A tyrosine carried on a strand is the only aromatic residue in this site, which otherwise mixes polar and aliphatic side chains, mostly from helices and loops. The target is an ArsR-family transcriptional regulator from Bacilli, and the binder is an antibody Fv. All structures and binding effects described here come from calculation, not experiment.

Target sequence: MTLEQKNDLQRVKIFNALADEKRINIIRILSQQENCPRCTDIGRSLGISKSNGSYHLKILSDAQLVTIKREGVTKYVSLNTEMFKQYLPGFLATL

Starting design: VH: EVQLVESGGGLVQPGGSLRLSCAASGFILRGFNLNWVRQAPGKGLEWVGEIRIEMLDFTTHYAESVKGRFTISRDDSKNSLYLQMNSLKTEDTAVYYCARLPKVVIDSPDPHQGESPWGQGTTVTVSS VL: DIVMTQTPLSLSVTPGQPASISCKSSQSLRLLPNITLLNWVLQKPGQSPQRLIYEVSNRDSGVPDRFSGSGSGTDFTLKISRVEAEDVGVYYCMQLKTLTTFGQGTKLEIK

Predicted structure:
Amino acid sequence: MTLEQKNDLQRVKIFNALADEKRINIIRILSQQENCPRCTDIGRSLGISKSNGSYHLKILSDAQLVTIKREGVTKYVSLNTEMFKQYLPGFLATL
Amino acid sequence: EVQLVESGGGLVQPGGSLRLSCAASGFILRGFNLNWVRQAPGKGLEWVGEIRIEMLDFTTHYAESVKGRFTISRDDSKNSLYLQMNSLKTEDTAVYYCARLPKVVIDSPDPHQGESPWGQGTTVTVSS
Amino acid sequence: DIVMTQTPLSLSVTPGQPASISCKSSQSLRLLPNITLLNWVLQKPGQSPQRLIYEVSNRDSGVPDRFSGSGSGTDFTLKISRVEAEDVGVYYCMQLKTLTTFGQGTKLEIK
Repeated sequence: MTLEQKNDLQRVKIFNALADEKRINIIRILSQQENCPRCTDIGRSLGISKSNGSYHLKILSDAQLVTIKREGVTKYVSLNTEMFKQYLPGFLATL
Repeated sequence: EVQLVESGGGLVQPGGSLRLSCAASGFILRGFNLNWVRQAPGKGLEWVGEIRIEMLDFTTHYAESVKGRFTISRDDSKNSLYLQMNSLKTEDTAVYYCARLPKVVIDSPDPHQGESPWGQGTTVTVSS
Repeated sequence: DIVMTQTPLSLSVTPGQPASISCKSSQSLRLLPNITLLNWVLQKPGQSPQRLIYEVSNRDSGVPDRFSGSGSGTDFTLKISRVEAEDVGVYYCMQLKTLTTFGQGTKLEIK
């Protein structure tokens, strides 16, 4: 697989992950946070169930747009800004 | 105790320049977006601008009244925020505050997330 | 630019009586279904501003329960159920949805 083919596969993942209003809003929330919020708080902010929030976060994580880290029993979510810089330069600033 | 302390205010003539500083203590600035807000004598609060965190490319935004004349910067290694003011006008006379103005407040293990501290202000007088 | 309009600009209240301050925005401040980016800030005489209320109705730590915020979309209200002498100062609404703008301020005085 060439580097260009690998990049295009990643682009497809990213665009599929962003082709949903809830996932755009998750990215918007994370871009406006000063710290990494807990995964469950994002679902509540969107007015959706905890399980539906986890579903959307997994899609974003599989596209490498977010990172989910465990600290004790708590999961935290952060933007993978290097992925946005590489594939979507300037996108986060528009939100 | 969380504190923001402004300095660098003073008397300057129209067309002059001045650099304000804001030092943070009791928390680490690196994780937080930062704002300048000003208040002209006897007037209300006016937002001046913001600078976002490194994760968001240090993106800056400015009120229209100061665009092109004012520049916000930060030095996270010095736990400090700066406001460079050029081409100063008498209308820029004000007390200048640095502040955190968090938008979405979500519960977090960081005890400082969601806090909105303001400094005590530093006075800038633009007068001939 | 979102314009924030406060009424009244000045309010004189007998101690123990209620006070009500209106704030209207030129655009909806709703970011998400459960997030509306409207705060209230108080500046007491000779002091720096301090946040009272965030996201329409949430009192900041240490703010007495006689303060309450309400509203939706473009119309917001700050109420003080029983004004006390320590409540004097200038009250600002502020929006955080598109950059940041403040209302003109409402000066609260004791009669």

Numbering runs sequentially along each chain, without an antibody scheme. Antibody residues are marked heavy or light, and all others belong to the target. Initially, CDR-H3 lies along the target loop from Gln33 to Arg38, CDR-H2 reaches Leu79 and Leu92, and CDR-L1 covers Ile29 and Leu46. Each mutant is built from and compared with the working design, the best one so far.

Heavy F32N, in CDR-H1, leaves predicted binding about the same. The phenylalanine ring rests against Glu34, whereas the smaller asparagine only grazes it. That contact appears dispensable in this setting, but with nothing gained, the phenylalanine stays.

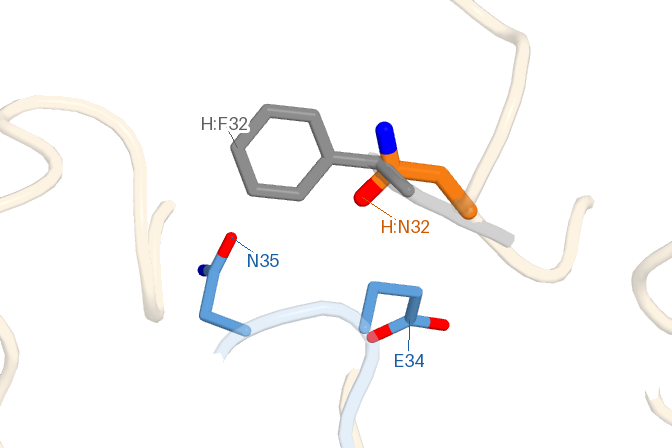
Heavy F32N is shown near Glu34 and Asn35, with the old side chain in gray, the new one in orange and target residues in blue. Here and below, any dashes link polar atoms that lie close in one sampled model; only those that persist from model to model count as bonds in the text.

Heavy R52Q, in CDR-H2, ranks about level with the working design. Arginine just reaches Leu92 and Ala93, and glutamine makes no lasting contact. The charge has no salt-bridge partner on the target, so there is probably little to lose. The mutation is set aside.

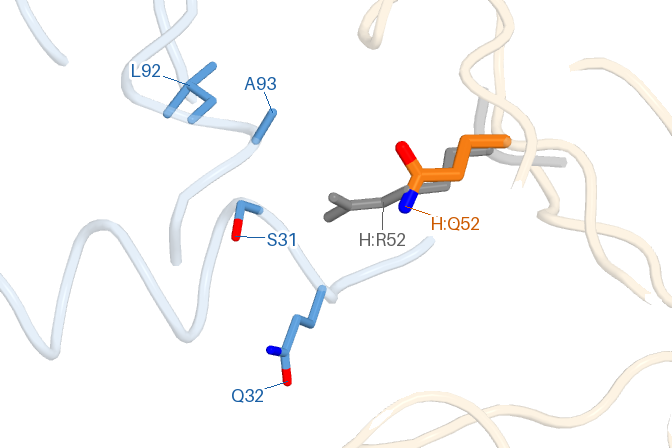
Heavy R52Q is shown with target Ser31, Gln32, Leu92 and Ala93.

With light N34I, in CDR-L1, the modelled interaction is essentially unchanged. Asparagine hydrogen-bonds to the backbone of Arg44, while isoleucine lies against Ser45, Leu46 and Gly47. Elsewhere, heavy Gln113 gains a hydrogen bond to Asn35. The gains and the loss may cancel, and asparagine is retained.

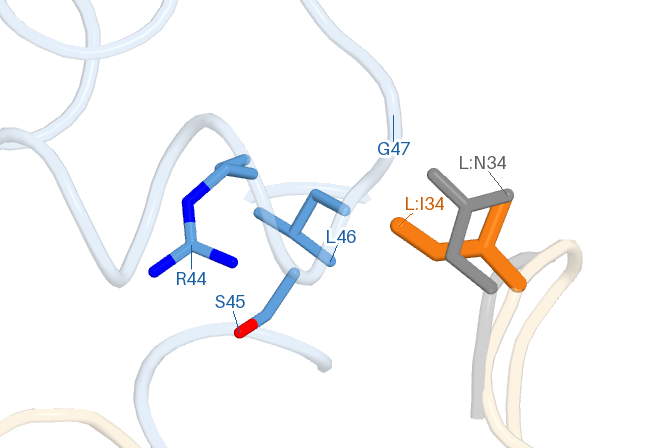
Light N34I appears beside the target stretch from Arg44 to Gly47.

Light L31S is neither favored nor disfavored by the calculation. Leucine brushes Arg28 and Gln32, and the shorter serine has no consistent partner. The backbone hydrogen bond from heavy Val104 to Gln33 also disappears without evident cost. The working design stays as it is.

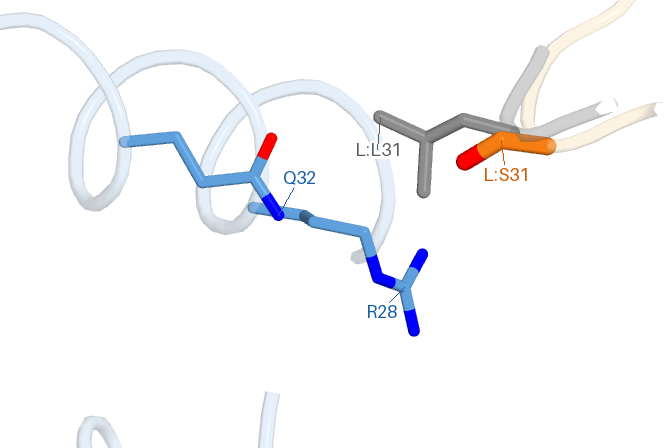
Light L31S is drawn with target Arg28 and Gln32.

Heavy V104E and heavy P109S, made together in CDR-H3, are predicted to diminish binding. Beforehand, the valine backbone hydrogen-bonds to Gln33 and the proline leans on Tyr76, a common pairing of rings. The mutant cannot be placed reliably on the target, so no new contacts explain the result, and neither mutation can be blamed alone. Both are dropped.

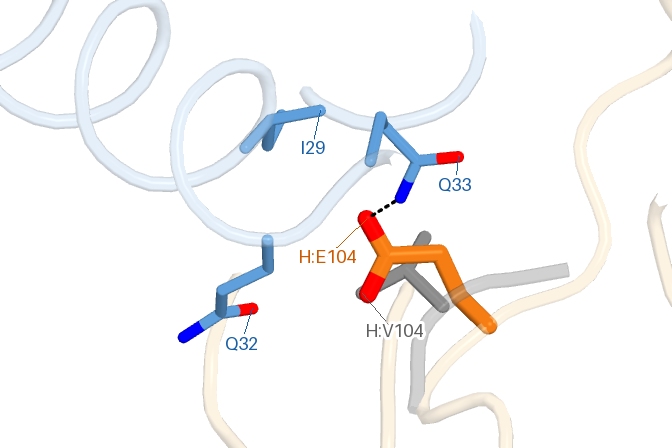
Heavy V104E is shown near target Ile29, Gln32 and Gln33.

Heavy I106L, also in CDR-H3, is predicted to boost binding. Isoleucine contacts Gln33, Pro37 and Asp41, while leucine keeps Gln33 and meets Ile29 and Cys39. The two side chains are the same size, but leucine branches one carbon farther from the backbone, which may let it settle more comfortably. The mutation enters the working design.

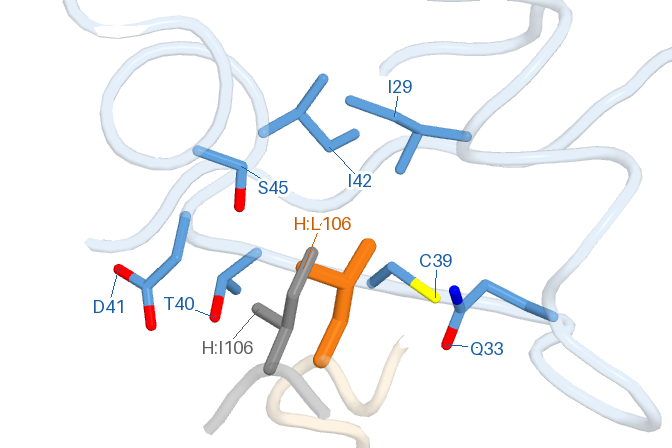
Heavy I106L sits among target residues including Ile29, Gln33, Cys39 and Asp41.

When heavy Q113A is combined with light L32V, predicted binding is far stronger. Heavy Ala113 gives up the glutamine's hydrogen bond to Gln33 but stays against Asn35. Light Val32 touches Asn25, Ile29 and Leu46, just as leucine does.

The new contacts arise elsewhere: heavy Val104 settles against Gln32 and forms a backbone-to-backbone hydrogen bond with it, and the backbone of heavy Gly114 bonds to Glu34. Smaller side chains may allow CDR-H3 to seat more closely, though the credit cannot be divided between the mutations. Both are carried forward.

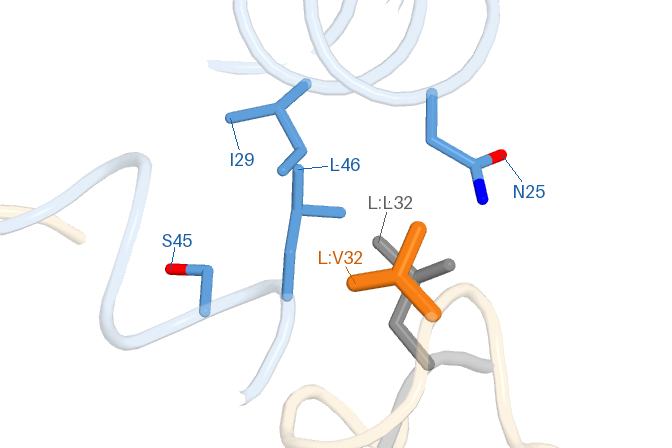
Light L32V is shown with target Asn25, Ile29, Ser45 and Leu46.

Heavy L106N ranks worse. In the current working design, the leucine lies against Gln33, Pro37 and Asp41, so its earlier contacts with Ile29 and Cys39 are not a fixed feature. Asparagine keeps Pro37 and Asp41 and hydrogen-bonds to Gln33, while heavy Asp107 adds contact with Arg38. A plausible reading is that the new bond does not repay the cost of stripping water from an amide. Leucine stays.

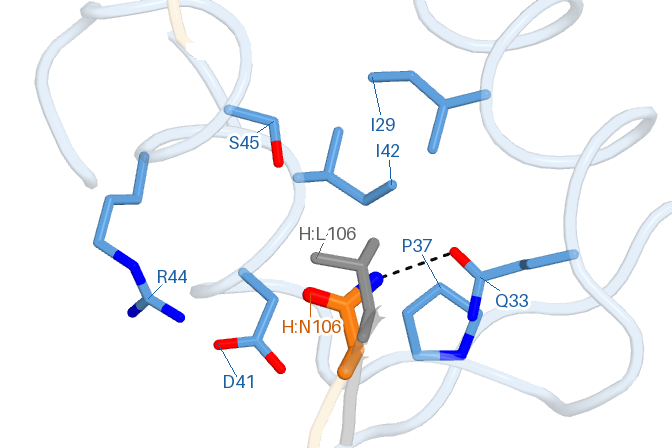
Heavy L106N appears with target neighbors including Gln33, Pro37 and Asp41.

Heavy M55A, in CDR-H2, makes little difference to predicted binding. Methionine spans Leu79 and Thr81, whereas alanine reaches only Thr81. The long side chain's contact with Leu79 therefore seems to add little, and the working design is left unchanged.

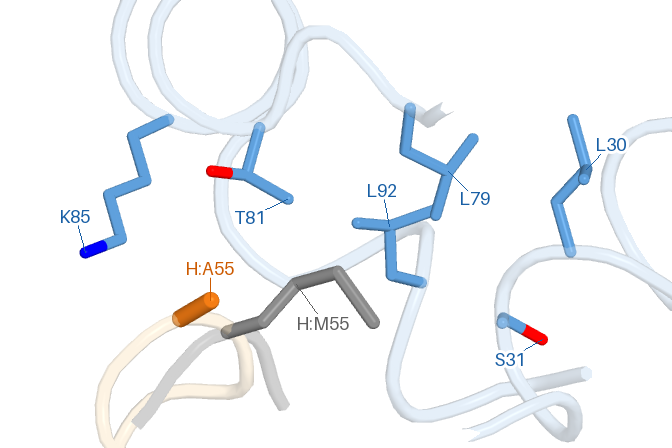
Heavy M55A is drawn near target Leu79, Thr81 and Leu92.

The pairing of heavy G114L with light L37I is disfavored by the calculation. Heavy position 114 loses its backbone bond to Glu34, light position 37 loses a marginal contact with Gln32, and neither new residue engages the target steadily. The backbone of heavy Asn33 picks up Glu34, but the bond between heavy Val104 and Gln32 is gone. Glycine may permit a loop shape that leucine resists, although the light mutation could also be responsible. Neither is kept.

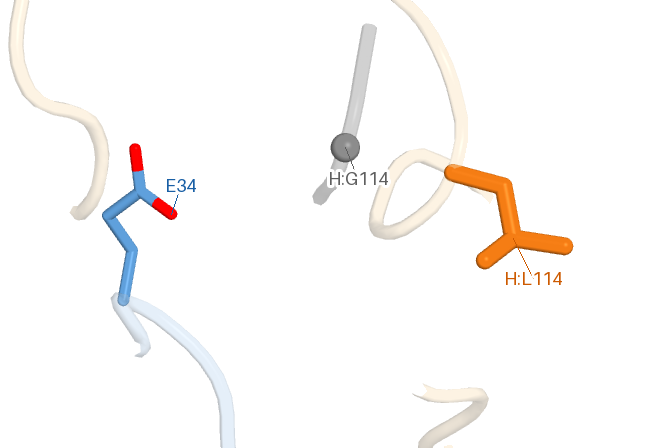
Heavy G114L is shown beside target Glu34.

With heavy V104T, the modelled interaction gets weaker. Threonine has nearly the shape of valine, with a hydroxyl replacing a methyl. It hydrogen-bonds to Gln33 but abandons both the packing and the backbone bond with Gln32. Heavy Gly114 also releases Glu34, and heavy Leu56 leaves Leu92. New bonds from heavy Asn33 to Glu34 and from heavy Asp107 to Arg38 apparently do not compensate. The hydroxyl may draw the loop into a poorer position, and valine is retained.

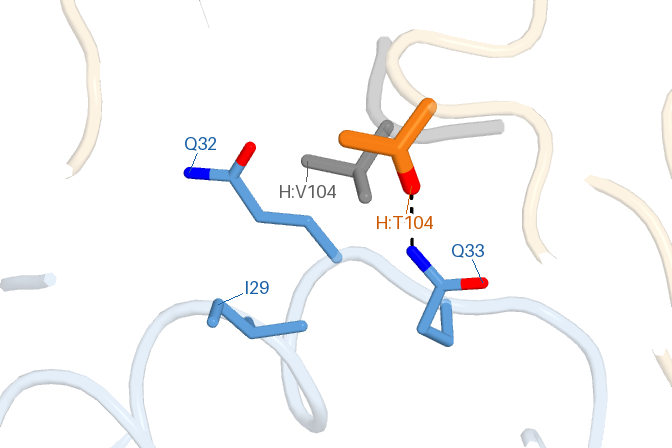
Heavy V104T appears with target Ile29, Gln32 and Gln33.

Light V32T, the same substitution in CDR-L1, ranks far worse. Threonine still touches Asn25, Ile29 and Leu46, and adds a hydrogen bond to the backbone of Ser45. However, Gln32 loses both its backbone bond with heavy Val104 and its contact with light Leu31. A hydroxyl probably suits the nonpolar Ile29 and Leu46 poorly, and satisfying it may shift the neighboring loops. The mutant is discarded.

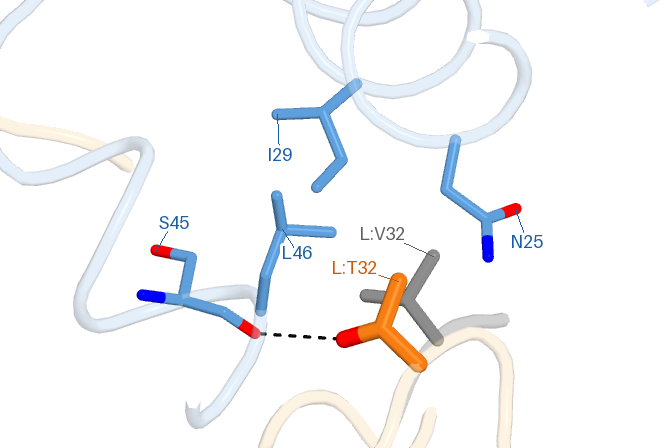
Light V32T is drawn among target Asn25, Ile29, Ser45 and Leu46.

For heavy M55K together with light V32S, predicted binding is much weaker. Lysine loses Leu79 but keeps Thr81, bonding to it through the backbone. Serine bonds to the Ser45 backbone and gives up Asn25, Ile29 and Leu46. The backbone bonds of heavy Val104 and heavy Gly114 vanish, although heavy Asp57 gains a salt bridge with Lys85 and heavy Asn33 a bond to Glu34. The threonine result at light position 32 makes serine the likelier cause, but lysine is not tested alone. Both are dropped.

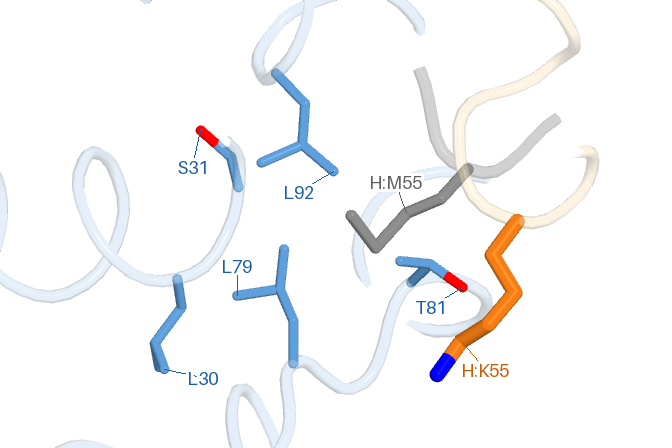
Heavy M55K is shown near target Leu79, Thr81 and Leu92.

Heavy F32N, now made in the current working design, is predicted to diminish binding. As before, close contact with Glu34 dwindles to a graze. This time heavy Met55 also leaves Leu79 and Thr81, and heavy Leu56 leaves Leu92, while heavy Asn33 engages Glu34 and heavy Arg52 bonds to the Ser31 backbone. The ring may now help hold CDR-H2 in place, and it stays. A mutation that is neutral in one background can be costly in another.

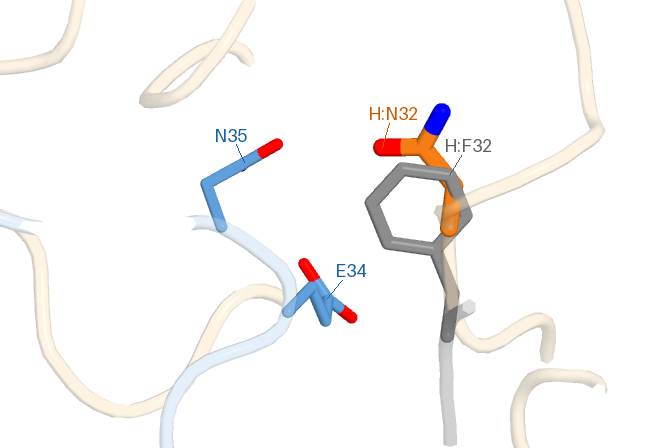
Heavy F32N appears beside target Glu34 and Asn35.

Heavy D107P, in CDR-H3, is favored by the calculation. Aspartate forms a salt bridge with Arg38 but also sits near the like charge of Asp41. Uncharged proline rests against both. Relief of that repulsion, perhaps helped by a stiffer loop, seems to outweigh the lost salt bridge. The mutation is kept.

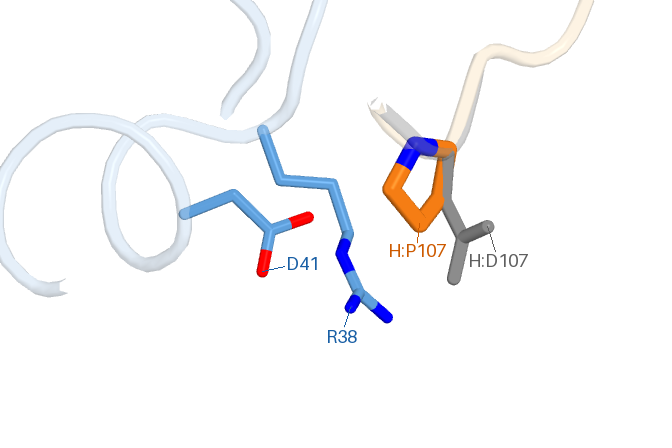
Heavy D107P is shown with target Arg38 and Asp41.

The best design overall carries heavy I106L, heavy D107P, heavy Q113A and light L32V. Its predicted binding is far stronger than that of the start, and its interface is modelled with confidence.

Final design: VH: EVQLVESGGGLVQPGGSLRLSCAASGFILRGFNLNWVRQAPGKGLEWVGEIRIEMLDFTTHYAESVKGRFTISRDDSKNSLYLQMNSLKTEDTAVYYCARLPKVVLPSPDPHAGESPWGQGTTVTVSS VL: DIVMTQTPLSLSVTPGQPASISCKSSQSLRLVPNITLLNWVLQKPGQSPQRLIYEVSNRDSGVPDRFSGSGSGTDFTLKISRVEAEDVGVYYCMQLKTLTTFGQGTKLEIK

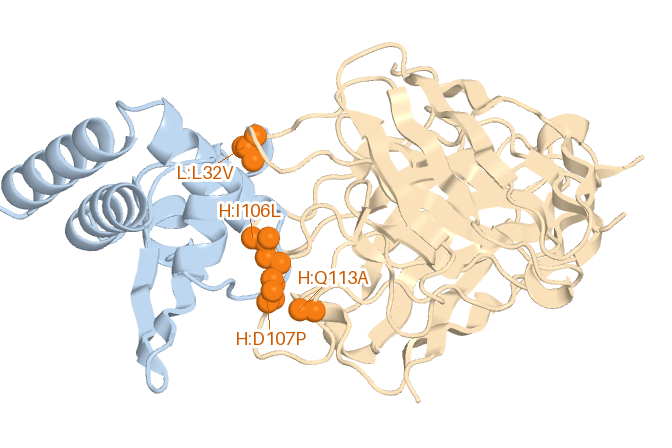
The whole final complex is shown with the target in pale blue, the antibody in pale orange and the side chains that differ from the start as orange spheres.

Against this target, the predictions favor compact nonpolar side chains supported by backbone hydrogen bonds. They prefer valine at light 32 against Ile29 and Leu46, valine at heavy 104 against Gln32, leucine at heavy 106 beside Gln33 and Pro37, and proline at heavy 107, where Arg38 and Asp41 present opposite charges. Phenylalanine at heavy 32 is worth keeping against Glu34. Small residues at heavy 113 and 114 also look suitable, though that evidence comes from paired mutations. Heavy 52 and 55 and light 31 and 34 each tolerate the single substitution tried.

The calculations argue against polar replacements at light 32, heavy 104 and heavy 106, even when these add a hydrogen bond, and against a negative charge next to Asp41. They also counsel against disturbing the backbone bonds from CDR-H3 to Gln32 and Glu34, whose loss repeatedly accompanies weaker predicted binding.